# A two-helix minibinder against an Acidithiobacillus Sel1 repeat protein

The binder covers a largely helical face of a Sel1 domain repeat-containing protein from Acidithiobacillus. Nonpolar side chains fill the middle of this surface, with acidic residues along one edge and a lysine on the other side. All structures and binding effects described here are computed, and none is measured.

Target sequence: MPSKASPEQYLISTQTAALLTGKSVRTLQRWAEEGNIRGLEKAGERRGAGGVKLLIELPSLIPHLSIALDGGRMATIVAADGGAADALREVGLYFLAEDQAATALLWLEAAAAKGDSDAMDWLSCCYFMGIGVSSNPALGLKWLGEAAARGHALALQKIAAL

Starting binder, 78 residues: MSKKEKVETLMKLLEIDKEYFDEWFEVKKKRLEKRLEEAEEGEKEEIKERLKRLEKFHEDYDEIYEKNMKKLEEEKEE

This is the structural model for those sequences.
Amino acid sequence: MPSKASPEQYLISTQTAALLTGKSVRTLQRWAEEGNIRGLEKAGERRGAGGVKLLIELPSLIPHLSIALDGGRMATIVAADGGAADALREVGLYFLAEDQAATALLWLEAAAAKGDSDAMDWLSCCYFMGIGVSSNPALGLKWLGEAAARGHALALQKIAAL
Amino acid sequence: MSKKEKVETLMKLLEIDKEYFDEWFEVKKKRLEKRLEEAEEGEKEEIKERLKRLEKFHEDYDEIYEKNMKKLEEEKEE
């Protein structure tokens, strides 16, 4: 039996768990209730339906993931759960490198929404080529321009080469 | 900008993207190969599977690239 990981070290939101697994938040909640994954209930800042926030122990998700995890990837996923734009992009690249391009796009879009210009450049490539999505040159140009507007060096080189 | 010029522009972008993707792929492959050399026996099978998936993605990317370039070449000639 492998040694226990510290629960606080690898806790993520149900939203991040949903994005990792491709399942709904409701499905993640049901899995936790049924004991298929491990969750920790904590008092949340928002008051409302219960005032309790469910956090998921990331190692318990491993059987449900289409990508491999190691300690470095798990640390990056925790940082992405915290909203770090570069971490969101890196998780997207994990999915891309594991031939899961459709899921990769969701992560890259989240990173771009946080201003990560590297993610914008990756999105432009995916839309030009039709990787994980139907080819859409208009969206490819939009994301290329967004990356260039933020000073992304490769995006600027691509525009200059046109 | 004419329709032909727009198609030629997109083809140039795809060529640039392919160069940078191939470089990214090689960096990821070399990193995984180094991890495979350093891994304990129980970890090696998972790393080999990651390499297989990375290679498959590269093959799928090449097919998508060739298909796109062929379609654009035909559109350029119209």

Each mutant carries one or more swaps in the binder and is compared with the baseline, the best design up to that point.

## Nonpolar contacts along both helices

With phenylalanine 57 to leucine, the binder is predicted to end up binding worse. Phe57, on helix 2, rests against target Leu96, Asp99 and Ile131, whereas the mutant has no reliable pose. Leucine may be too small to span that patch.

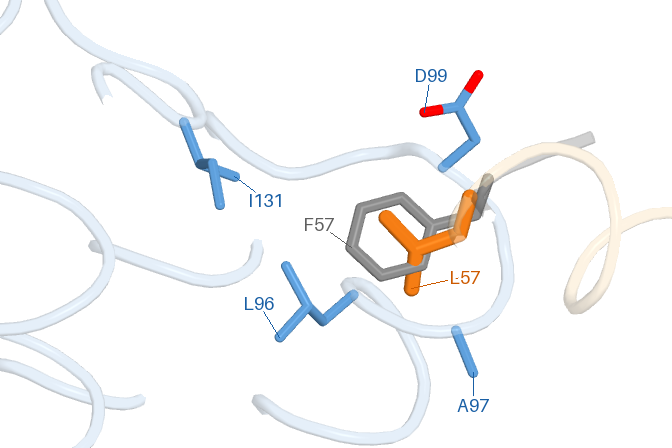
Phenylalanine 57 to leucine near target Leu96, Asp99 and Ile131, with the old side chain gray, the new one orange and target residues blue. These views use one predicted model apiece and draw its polar contacts as dashes; the text goes by what most predictions agree on, which may be fewer bonds.

Relative to the baseline, isoleucine 16 to tyrosine lowers predicted affinity. Ile16, on helix 1, lies against target Lys158. The mutant cannot be placed with confidence, perhaps because the larger ring crowds this spot.

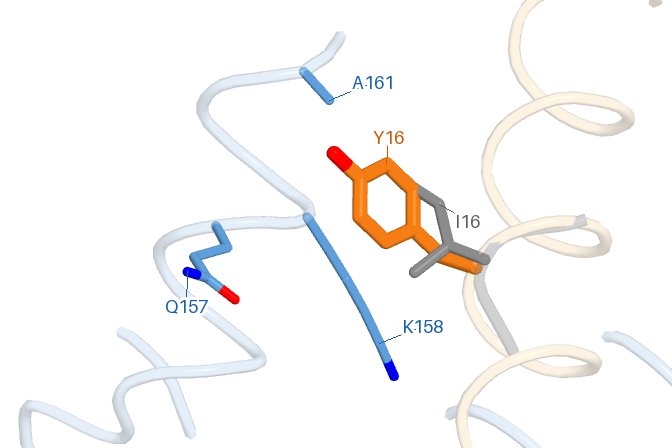
Isoleucine 16 to tyrosine near target Gln157, Lys158 and Ala161.

For leucine 54 to phenylalanine, the computed verdict is destabilizing for binding. Leu54, on helix 2, meets the small target Ala97, where the chains probably approach too closely for a ring. No dependable pose emerges.

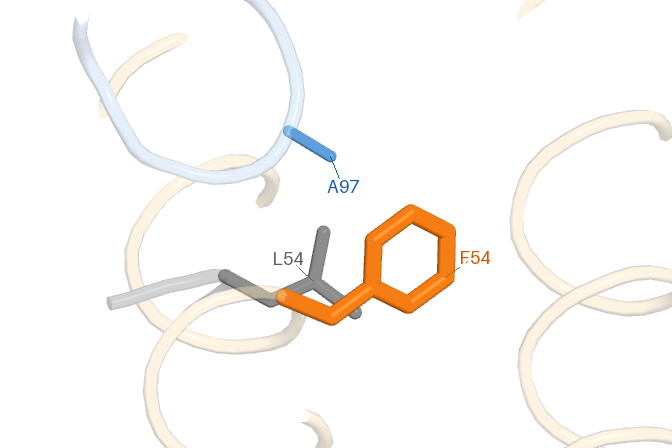
Leucine 54 to phenylalanine beside target Ala97.

The isoleucine 64 to asparagine mutant is predicted to bind about equally well and is not retained. Ile64, on helix 2, packs against target Met129, while asparagine only grazes Met129, Gly130 and Ile131. A new backbone hydrogen bond between binder Leu54 and target Ala97 may offset the lost packing.

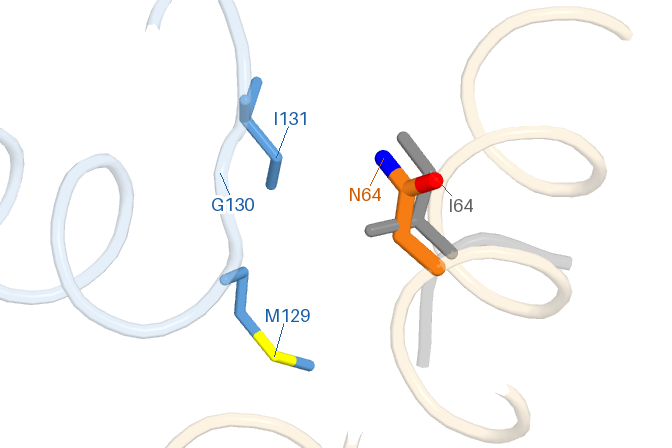
Isoleucine 64 to asparagine near target Met129, Gly130 and Ile131.

## The aromatic side chains and their surroundings

Once arginine 50 to lysine and phenylalanine 57 to leucine are in the sequence, expected affinity is lower. Arg50, on helix 2, touches target Ala68 and forms salt bridges with Asp70 and Glu98, although it also sits near the positive target Arg73. The mutant's pose is uncertain. Leu57 is already unfavorable alone, so little can be said about lysine.

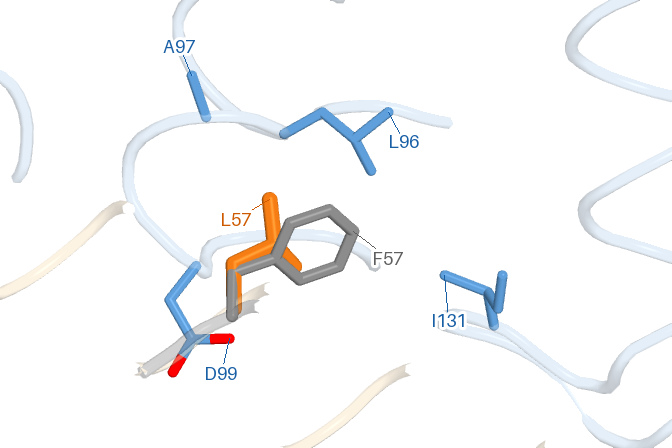
Phenylalanine 57 to leucine near target Leu96, Asp99 and Ile131, with the mutant laid onto the earlier pose.

As for tryptophan 24 to phenylalanine, modelled binding ends up worse. Trp24, on helix 1, contacts target Ala97 and Trp122, and the mutant finds no convincing pose. The broad indole ring probably covers nonpolar surface that phenylalanine cannot.

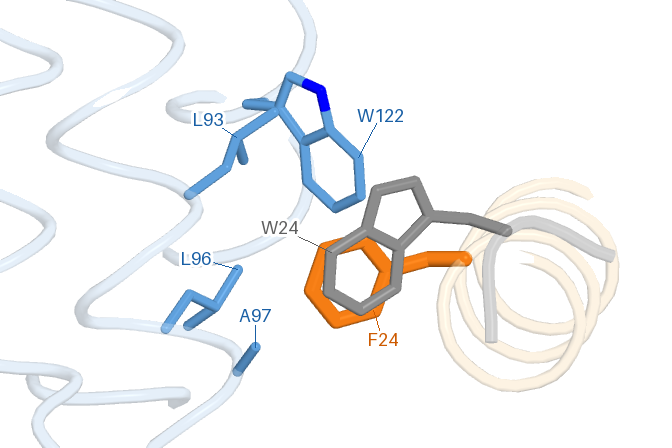
Tryptophan 24 to phenylalanine near target Leu93, Leu96, Ala97 and Trp122.

Together, leucine 14 to isoleucine, tyrosine 61 to tryptophan and asparagine 68 to tryptophan reduce predicted affinity. All three original residues meet target Met129: Leu14 also touches Phe128, Tyr61 also touches Ile131, and Asn68 hydrogen-bonds to the methionine's backbone. The added bulk may overfill this area, but no reliable pose is available to show it.

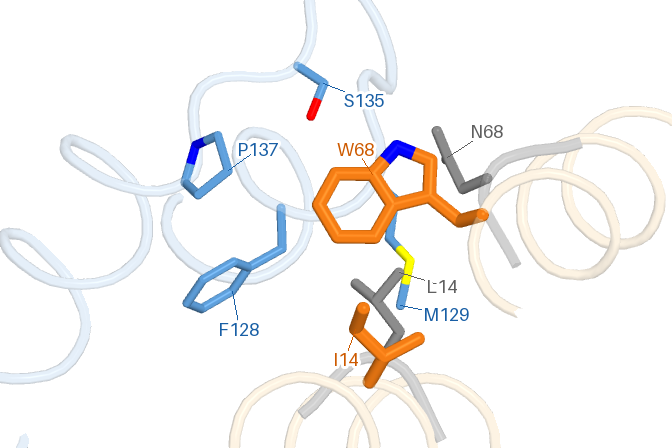
Asparagine 68 to tryptophan and leucine 14 to isoleucine near target Phe128 and Met129.

The combination of tyrosine 20 to threonine, arginine 50 to glutamine and phenylalanine 57 to asparagine is computed to destabilize binding. It removes the Tyr20 ring from target Leu154, the Phe57 ring from its patch and the charge at position 50. The mutant cannot be placed reliably, and the effects cannot be separated.

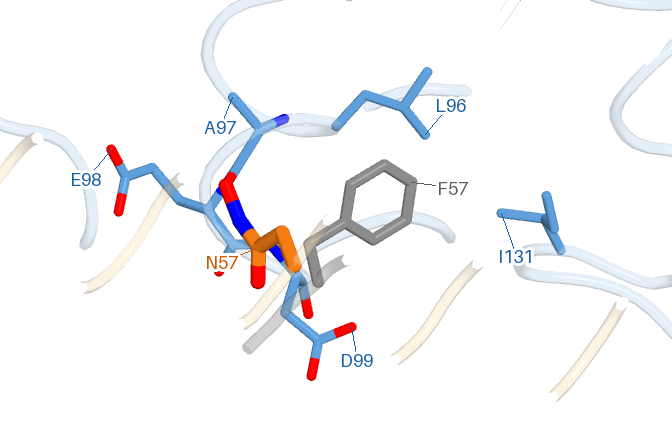
Phenylalanine 57 to asparagine near target Leu96, Asp99 and Ile131.

## The acidic edge and the helix 1 face

The mutant with glutamate 46 to serine and lysine 56 to arginine is predicted to bind better, and it becomes the baseline. Both swaps are on helix 2. Ser46 only brushes target Ala68, which Glu46 packs against, and Arg56 skims target Asp99 much as lysine does. Binder Arg50 loses its salt bridge to target Glu98. These contacts do not explain the gain.

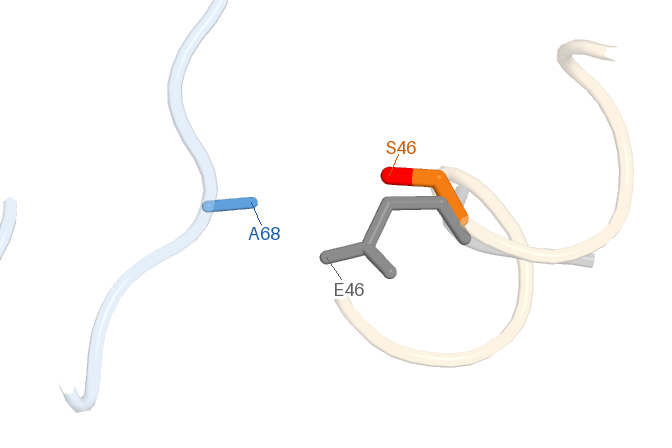
Glutamate 46 to serine beside target Ala68.

Once arginine 53 to aspartate, phenylalanine 57 to lysine and asparagine 68 to proline are present, expected affinity is far lower, with no credible pose. Arg53 pairs with target Glu98 and hydrogen-bonds to the Ser66 backbone, so aspartate could turn attraction into repulsion. Lysine also replaces a packing ring, and proline could disrupt helix 2 and its hydrogen bond to target Met129.

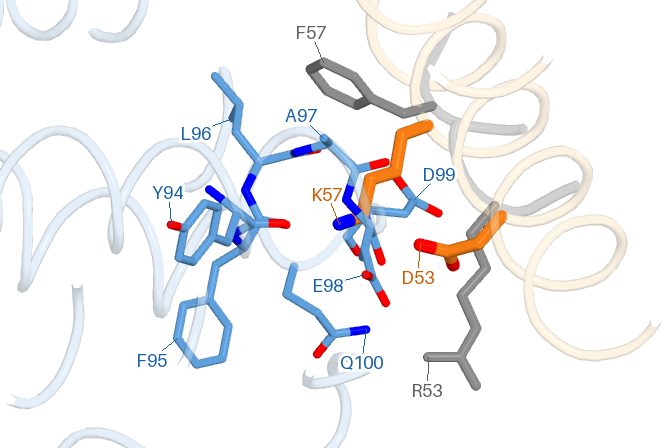
Arginine 53 to aspartate and phenylalanine 57 to lysine near target Leu96, Glu98 and Asp99, with the mutant laid onto the earlier pose.

With threonine 9 to isoleucine, tyrosine 20 to methionine and tryptophan 24 to phenylalanine, modelled binding ends up much worse. These helix 1 positions face target Leu162, Leu154 and Trp122, respectively. No trustworthy pose results. Phe24 is unfavorable alone, and losing the Tyr20 ring may add to the cost.

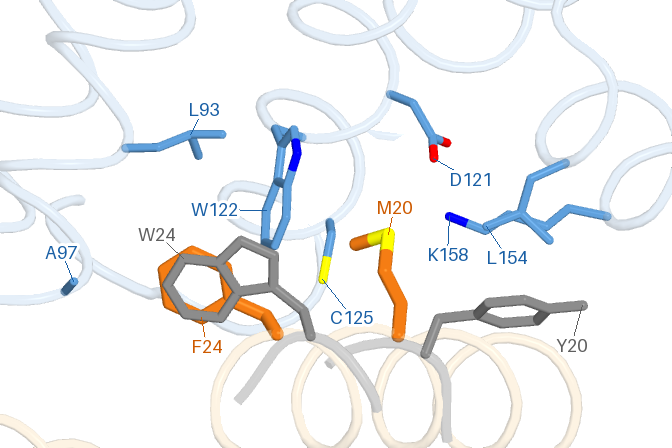
Tryptophan 24 to phenylalanine and tyrosine 20 to methionine near target Ala97, Trp122 and Leu154.

Against the baseline, lysine 12 to arginine, leucine 14 to glutamine and arginine 50 to aspartate sharply lower predicted affinity and leave the pose unresolved. Lys12 hardly reaches target Ala161. The likelier causes are a polar glutamine facing target Phe128 and Met129, and an aspartate facing the negative target Asp70.

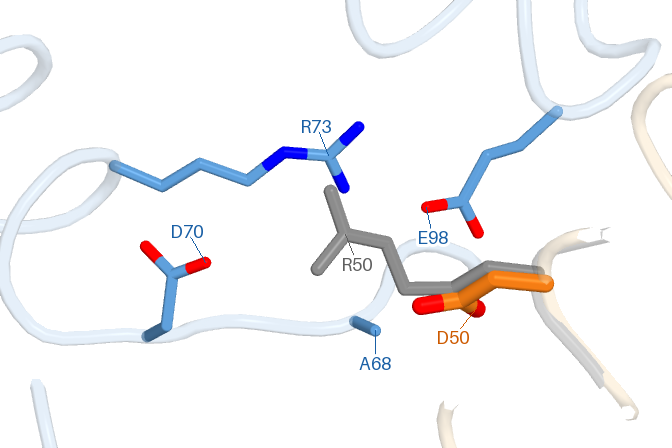
Arginine 50 to aspartate near target Asp70, Arg73 and Glu98, with the mutant laid onto the earlier pose.

For aspartate 60 to lysine, the computed verdict is strongly stabilizing, and this mutant becomes the baseline. Asp60, on helix 2, sits near the like-charged target Asp99, whereas Lys60 packs against it and forms a salt bridge. Replacing repulsion with attraction probably seats the binder better. Binder Trp24 now reaches target Leu96, Arg50 regains target Glu98, and Leu54 makes a backbone hydrogen bond with target Ala97.

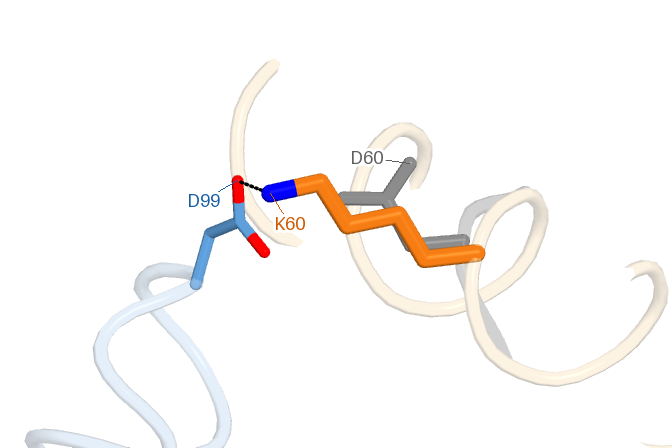
Aspartate 60 to lysine beside target Asp99.

## The central patch and its rim

The mutant with leucine 54 to phenylalanine and phenylalanine 57 to leucine is predicted to bind far worse and has no settled pose. Each swap is unfavorable alone, and exchanging the two does not compensate. The patch appears to need the compact residue at target Ala97 and the ring at target Leu96 and Ile131.

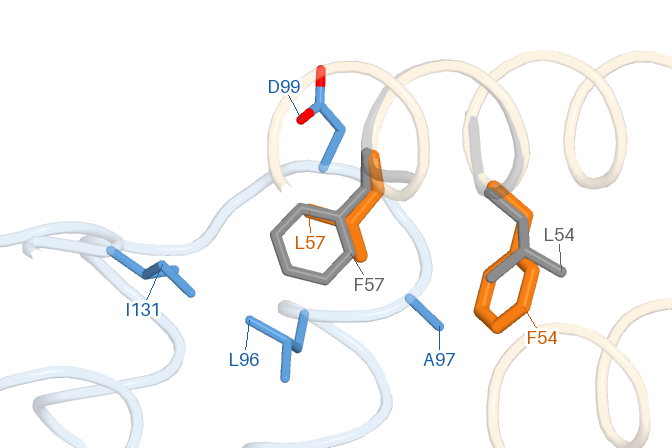
Phenylalanine 57 to leucine and leucine 54 to phenylalanine near target Leu96, Ala97 and Ile131, with the mutant laid onto the earlier pose.

Once threonine 9 to alanine, isoleucine 16 to threonine and arginine 50 to glutamine are in place, expected affinity is higher, and all three carry forward. Ala9 keeps the contact with target Leu162, while Thr16 only grazes target Leu154 and Lys158. Gln50 still touches target Ala68 but gives up the salt bridges to Asp70 and Glu98. Relief of repulsion from target Arg73 may help, though no swap is isolated.

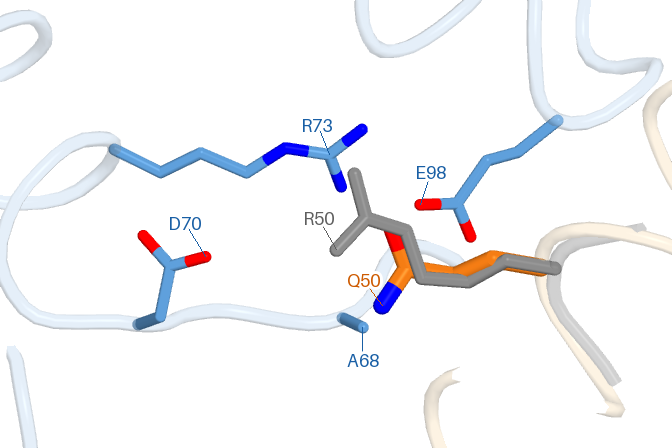
Arginine 50 to glutamine near target Ala68, Asp70, Arg73 and Glu98.

As for phenylalanine 57 to leucine with lysine 60 to leucine, modelled binding ends up far worse. Leu57 contacts target Leu96 and Ala97 but loses Asp99 and Ile131, and Leu60 cannot form the salt bridge to target Asp99. Packing shifts elsewhere too: binder Leu10, Asp17 and Trp24 lose contacts, while Leu14 and Tyr61 gain some. Both swaps plausibly contribute.

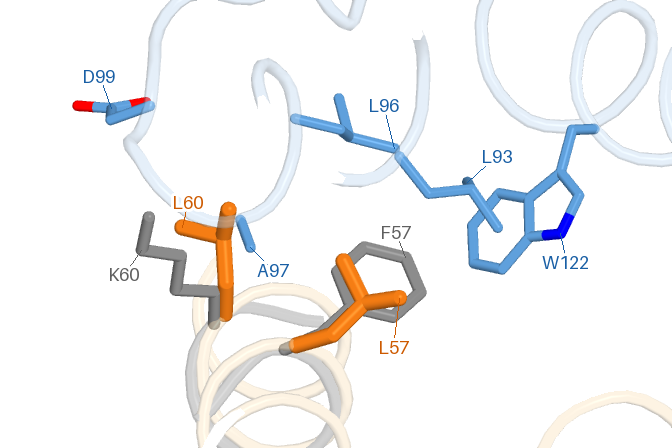
Phenylalanine 57 to leucine and lysine 60 to leucine near target Leu96, Ala97 and Asp99, with the old binder laid onto the new pose.

Compared with the baseline, lysine 12 to glutamate lowers predicted affinity. Neither side chain makes a steady contact with the target, so the contacts leave this result unexplained.

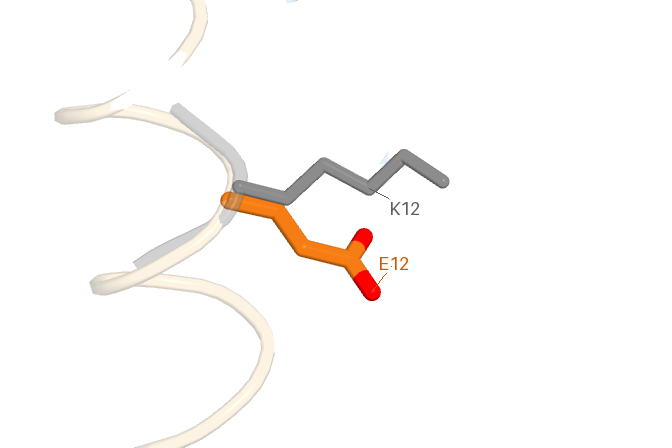
Lysine 12 to glutamate, with no target residue close enough to draw.

The combination of phenylalanine 21 to tyrosine, arginine 35 to glutamine and leucine 54 to glutamate is computed to destabilize binding severely, leaving no reliable pose. It adds a hydroxyl where Phe21 meets target Trp122 and Cys125, removes the charge that pairs Arg35 with target Asp70, and puts an acid against target Ala97. Any of these could be costly.

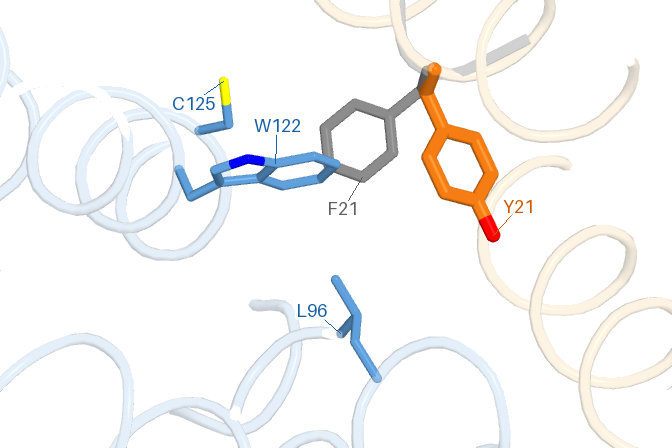
Phenylalanine 21 to tyrosine near target Leu96, Trp122 and Cys125, with the mutant laid onto the earlier pose.

## What the target wants from a binder

The best design carries Ala9, Thr16, Ser46, Gln50, Arg56 and Lys60. It is predicted to bind far better than the starting binder, with a confidently modelled interface.

Final sequence: MSKKEKVEALMKLLETDKEYFDEWFEVKKKRLEKRLEEAEEGEKESIKEQLKRLERFHEKYDEIYEKNMKKLEEEKEE

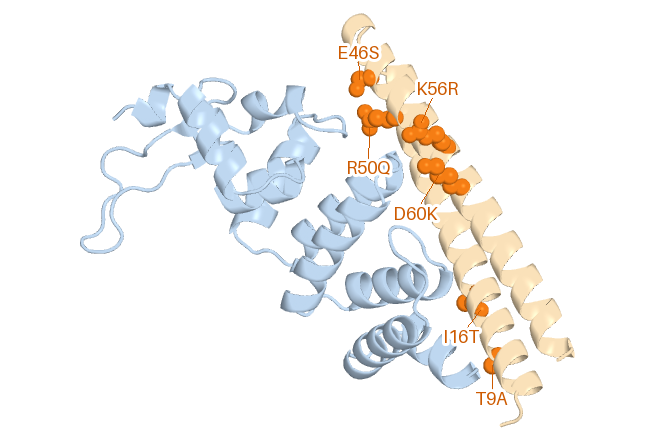
The final complex, with the target pale blue, the binder pale orange and side chains that differ from the start as orange spheres.

The predictions favor a closely fitted nonpolar center. Binder Trp24 covers target Leu93, Leu96, Ala97 and Trp122, Phe57 spans target Leu96, Asp99 and Ile131, and Leu54 sits against target Ala97. Shrinking either ring or enlarging Leu54 is disfavored. Binder Leu10, Leu13, Leu14, Tyr20, Phe21, Tyr61 and Tyr65 extend the packing, although none is tested alone.

Along the acidic edge, the predictions favor positive side chains, most clearly lysine at binder position 60. In the final model, Lys60 and Arg56 pair with target Asp99, Arg53 with target Glu98, and Arg35 with target Asp70. On the other side, binder Asp17 pairs with target Lys158.

The rim appears to accept small or neutral residues at binder positions 9, 16, 46 and 50, and asparagine at 64. The predictions argue against tyrosine at 16, glutamate at 12 and, above all, an acid facing target Asp99.